User: My target is a phosphate ABC transporter substrate-binding protein from Pseudomonadota, possibly just one domain, and my binder is a nanobody.

Target sequence: MATIASAGSIAVITGADGKGVGVSKDEIANIYLGNSSTYGNDITANPVDHSTGSATRKKFLKAVIGKSEQDFARHWSTRRFSGRGNPPKQLSGDSAVKRWVAENPDAIGYIDGKSMDKTVKLLLIIP

Starting nanobody: QVQLQESGGGLVQAGGSLRLSCAASGRIPSDITIGWFRQAPGKEREFVATIRWSDGSTYYTDSVKGRFTISRDNAKNTVYLQMNSLKPDDTAVYYCAALNGLYNGEIRDFLVQYWGQGTQVTVSS

Where does the nanobody sit?

Advisor: Mainly on the target's strand from L122 to I125, the preceding loop from M116 to K118, and another loop around V21. The nanobody's CDR3 loop supplies most contacts. Numbering runs sequentially along each chain, without an antibody scheme. All structures and binding effects here are computed, and none is measured.

User: I'll compare each mutant with the incumbent, the best design so far. Could Y103W/G105T cost the binder some of its predicted grip?

Advisor: Yes, the modelled grip loosens. In CDR3, Y103 rests against the target's I125, while G105 makes no lasting contact. The mutant has no reliable pose, so either the larger ring or the loss of glycine's flexibility could be responsible.

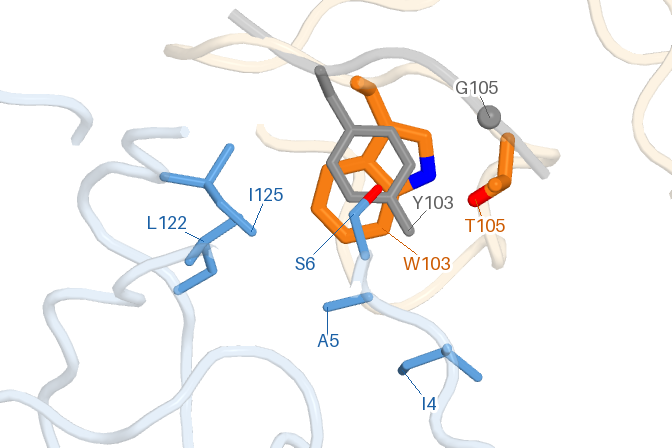
Y103W/G105T near the target's I4, S6 and I125, with old side chains gray, new ones orange and target residues blue. Dashes in these pictures mark polar contacts in a single prediction; the discussion ignores those that don't recur across predictions.

User: Suppose N100F/L111N were present. Would the predicted binder be poorer?

Advisor: Yes, a far poorer one is predicted, with no dependable placement. The binder's N100 hydrogen-bonds to the target's backbone at V23 and L123, which a phenylalanine side chain cannot do. L111 lies against the target's M116, a greasy partner for polar asparagine. Either replacement could hurt.

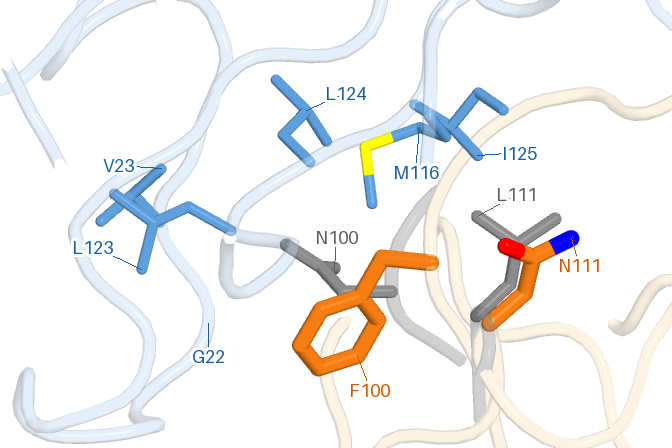
N100F/L111N overlaid on the earlier pose, near the target's V23, M116 and L123.

User: Classify the predicted effect of F110L/L111I on affinity: enhancing, neutral or detrimental?

Advisor: Strongly detrimental in the model, and the pose becomes uncertain. The binder's F110 covers the target's M116, D117 and K118, with L111 alongside. Both replacements stay hydrophobic, so shape may matter, but their effects cannot be separated.

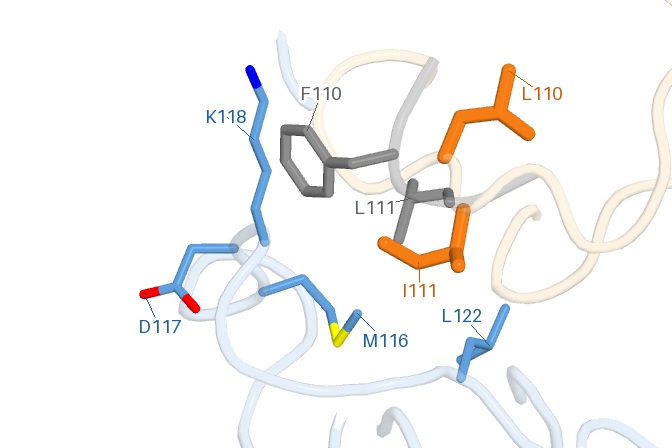
F110L/L111I superimposed on the earlier pose, beside the target's M116, D117 and K118.

User: My colleague expects Y103W/F110V to bind more poorly than the incumbent. Is that so?

Advisor: No, it is predicted to bind more strongly, and becomes the incumbent. W103 reaches the target's S6 and S9 as well as I125, while the smaller V110 keeps M116 and D117. The binder's R108 gains a hydrogen bond to the target's G113 backbone, and L99 meets the target's I125. This mutant alone cannot apportion the credit.

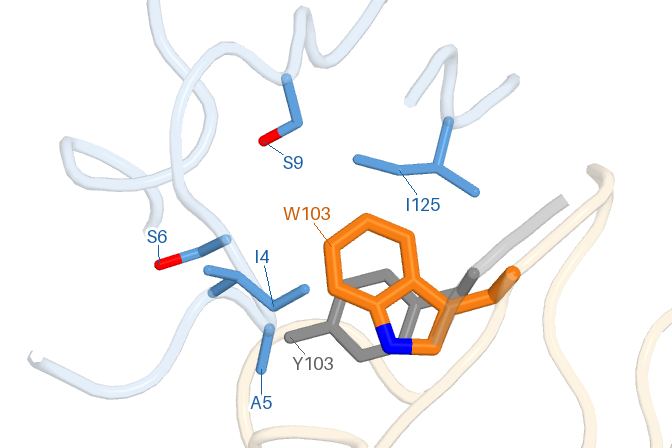
Y103W beside the target's S6, S9 and I125.

User: Is the W103Y mutant a stronger binder in the predictions?

Advisor: Yes, it is modelled as stronger, and is carried forward. Tyrosine gives up the target's serines but keeps I125, and the binder's L102 regains a starting contact with the target's P127. Only F110V now differs from the start, so valine accounts for the gain. Tryptophan's wider coverage apparently offers no advantage.

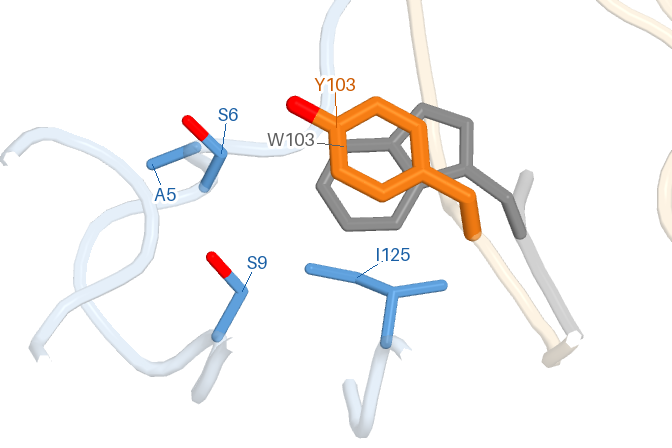
W103Y near the target's S6, S9 and I125.

User: True or false: I107L changes predicted binding very little.

Advisor: False; computed binding improves, and L107 stays. Neither side chain steadily touches the target. However, the binder's L99 picks up the target's L122, and R108 adds a hydrogen bond to the target's K114 backbone. Moving the side chain's branch point away from the backbone may let CDR3 settle better.

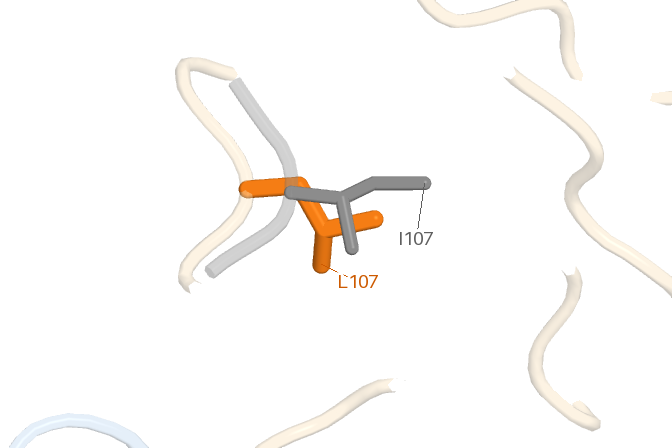
I107L, with no target residue close enough to draw.

User: Could V110Y weaken the modelled hold?

Advisor: Yes, the predicted hold loosens greatly, so valine remains. Tyrosine touches the same target residues, M116 to K118, but the binder's R108 loses its hydrogen bonds to the target's G113, K114 and M116. New backbone bonds from the binder's Q113 and Y114 evidently do not compensate. The bulky ring may displace the arginine.

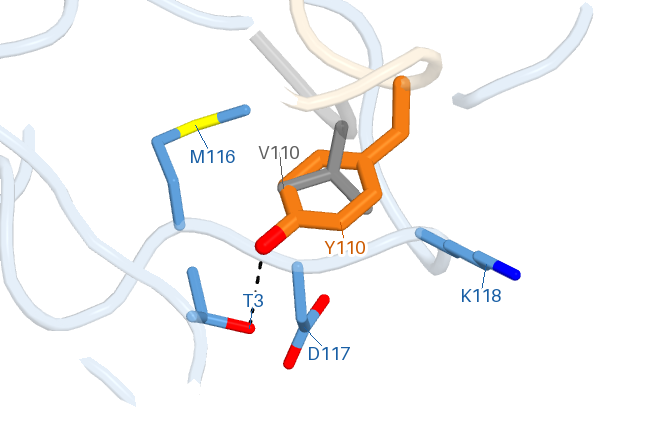
V110Y beside the target's M116, D117 and K118.

User: Suppose we introduce R108P. Would you expect a poorer binder?

Advisor: Yes, the prediction is poorer, so arginine stays. Its side chain can donate hydrogen bonds to backbone carbonyls, and here it engages the target's G113, K114 and M116. Proline has no donor and instead leans on the target's T3, I4 and A5, seemingly an inadequate trade.

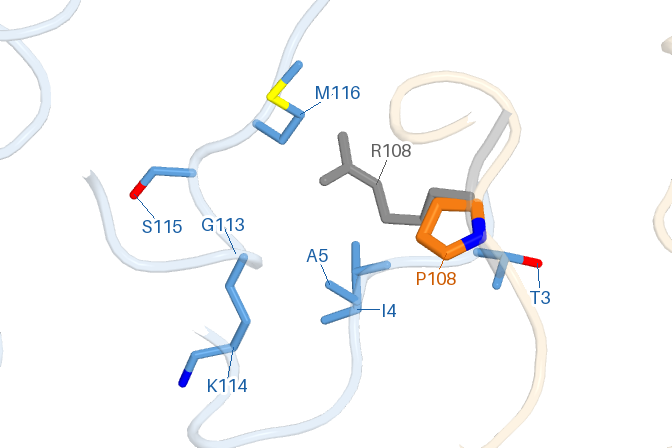
R108P with the target's T3 to A5 and G113 to M116.

User: How would you classify G101L for predicted affinity?

Advisor: Severely detrimental by prediction, and no trustworthy pose emerges. The binder's G101 only grazes the target's L124 and I125, but it adjoins N100, which pairs backbone to backbone with that I125. Leucine may crowd this close approach or disfavor a conformation that glycine allows.

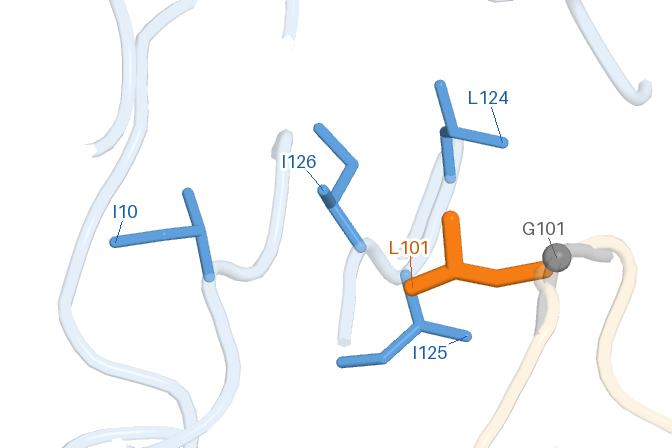
G101L placed on the earlier pose, near the target's L124, I125 and I126.

User: My colleague thinks L111F is modelled as weaker than the incumbent. Do you agree?

Advisor: No, predicted binding is stronger, making this the incumbent. Leucine contacts the target's M116, whereas phenylalanine also reaches G113 and I125. The ring plausibly fills a nonpolar gap between helix and strand. The gain comes even though the binder's Q1 leaves the target's V21 and R108 loses its bond to the target's K114.

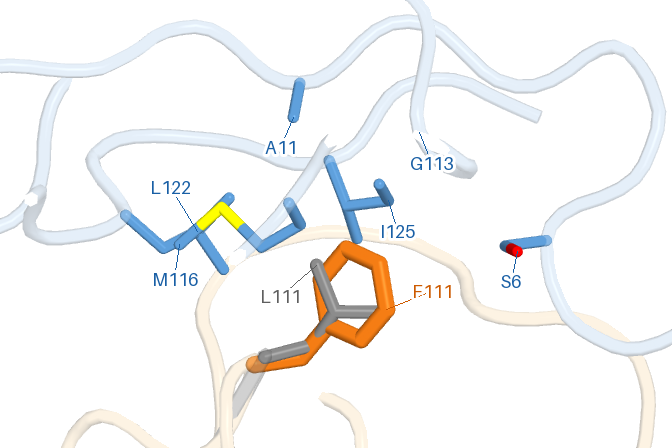
L111F among the target's G113, M116 and I125.

User: Is R108T/Y114F predicted to be stronger?

Advisor: No, it is computed to be much weaker. Short T108 loses arginine's hydrogen bond to the target's M116 and finds no steady partner. F114 sits against the target's G20 and V21, which tyrosine only brushes. I suspect the missing arginine, given the proline result, but neither replacement is isolated.

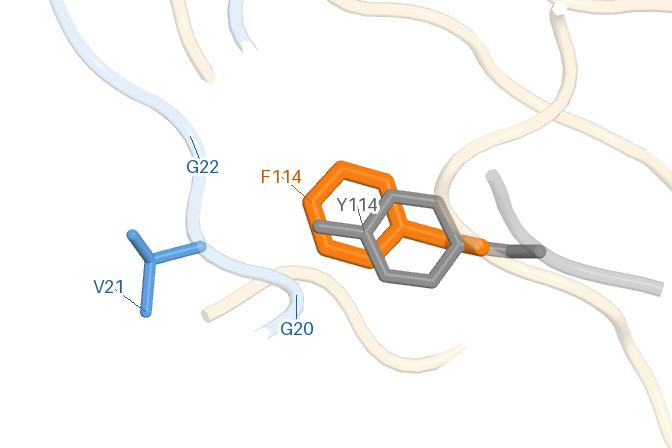
Y114F near the target's G20, V21 and G22.

User: True or false: with F111 in place, R108P hardly changes modelled binding.

Advisor: False; predicted binding deteriorates sharply. The hydrogen bond to the target's M116 disappears, proline touches only the target's T3, and the binder shifts position. Arginine appears to help fix the pose.

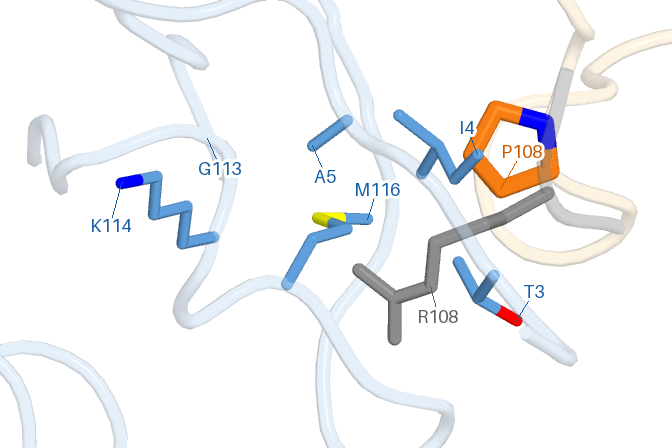
R108P near the target's T3, G113 and M116.

User: Could N100S/V110Y cost some predicted grip?

Advisor: Yes, the modelled grip loosens considerably. S100 retains the backbone pairing with the target's I125 but loses the bonds to V23 and L123, probably because serine is too short. Y110 covers the same loop as valine, while the binder's R108 loses the target's M116 and F111 loses the target's G113. Both replacements may contribute.

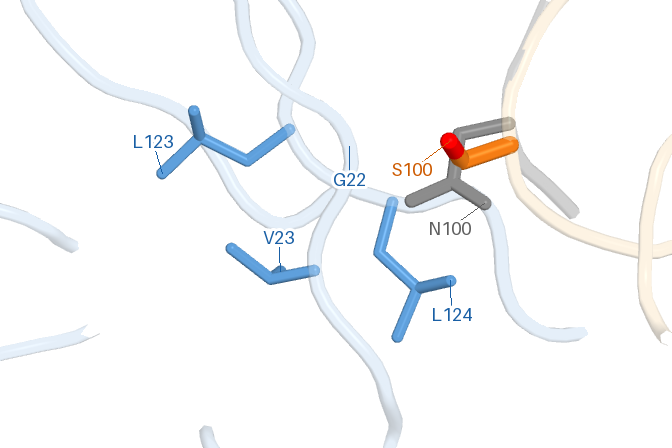
N100S beside the target's V23, L123 and L124.

User: Suppose only V110Y were added to this incumbent. Would the prediction be poorer?

Advisor: Yes, predicted binding is poorer, though less severely than with N100S, suggesting that serine carries its own cost. Tyrosine reaches no new target residue, and the same R108 and F111 contacts vanish. Its harm again seems to act through its neighbors.

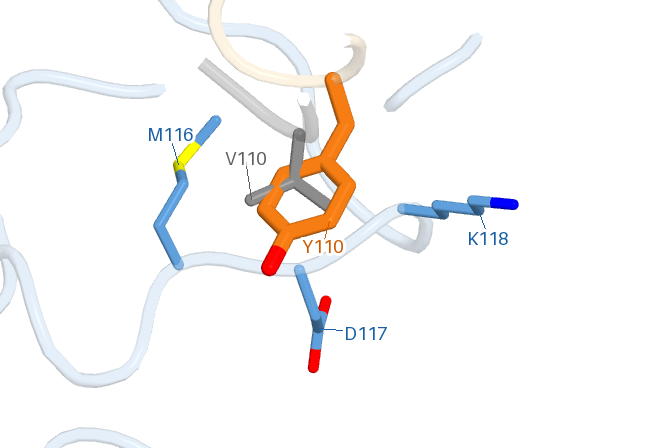
V110Y against the target's M116, D117 and K118.

User: Is Q113N enhancing, neutral or detrimental for computed affinity?

Advisor: Detrimental, according to the model. The binder's Q113 both hydrogen-bonds to the backbone of the target's L122 and nestles against that residue. Asparagine, one methylene shorter, keeps the bond but loses the packing, so length appears to matter.

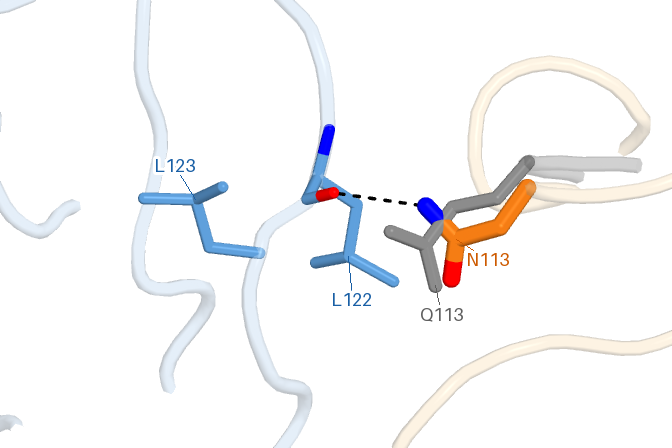
Q113N near the target's L122 and L123.

User: My colleague expects R108P/V110Y to bind more poorly than the incumbent. What is your view?

Advisor: The prediction agrees with your colleague. P108 has no steady contact, so the bond to the target's M116 is gone, and Y110 gains no partner. The binder's F111 also slips off the target's G113, and Q113 stops packing against the target's L122. The drop is milder than with R108P alone, which the contacts do not explain.

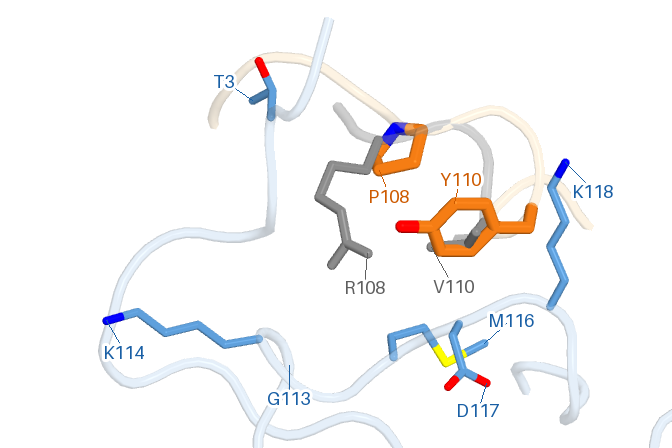
R108P/V110Y near the target's G113 and M116 to K118.

User: Is F111Y a stronger binder in the model?

Advisor: No, it is predicted to be far weaker. Tyrosine gains a hydrogen bond to the target's G113 backbone, and the binder's R108 regains its bond to the target's K114, but the ring loses the target's I125. Accommodating the hydroxyl may pull it away from a more valuable hydrophobic contact.

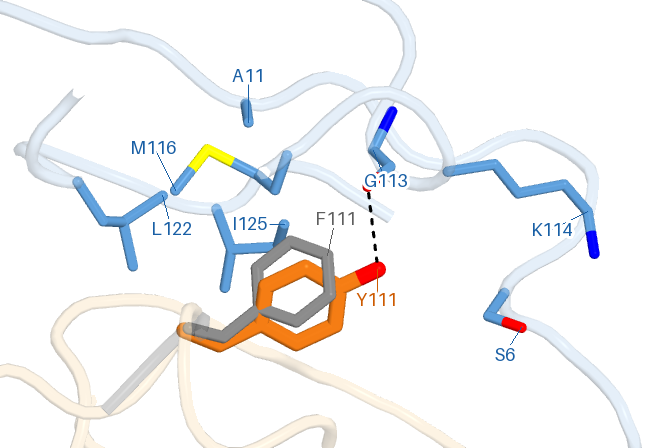
F111Y among the target's G113, M116 and I125.

User: Which design is best overall, and what does this target want?

Advisor: The best carries I107L/F110V/L111F. It has a confidently modelled interface and is predicted to bind far better than the start.

Final nanobody: QVQLQESGGGLVQAGGSLRLSCAASGRIPSDITIGWFRQAPGKEREFVATIRWSDGSTYYTDSVKGRFTISRDNAKNTVYLQMNSLKPDDTAVYYCAALNGLYNGELRDVFVQYWGQGTQVTVSS

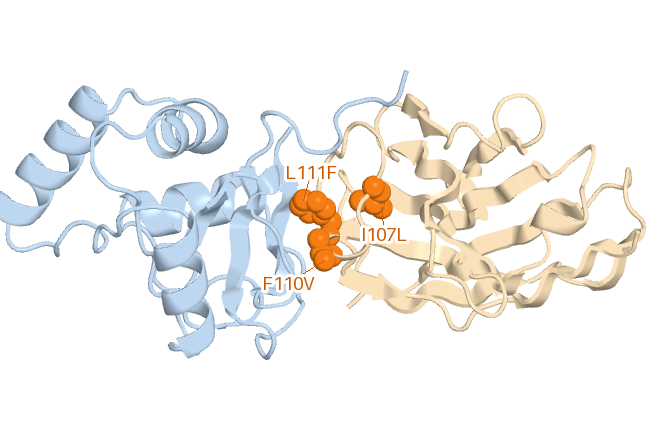
The final complex, with the target pale blue, the binder pale orange and side chains that differ from the start as orange spheres.

The predictions favor a CDR3 that combines hydrogen bonds to the target's backbone with well-fitted nonpolar contacts. For the bonds, they favor N100 toward the target's V23, L123 and I125, R108 toward its M116, and Q113, with enough length to pack, toward its L122. For the fit, they favor compact V110 on the target's M116 to K118, F111 bridging its G113, M116 and I125, and Y103 against its I125. Glycine at binder position 101 and leucine at 107 seem to support the loop's shape.

They disfavor leucine at binder position 101, tryptophan at 103, proline at 108, large rings at 110, a ring hydroxyl at 111 and a shortened amide at 113. An extra contact is a poor bargain when it disturbs those that already hold the loop.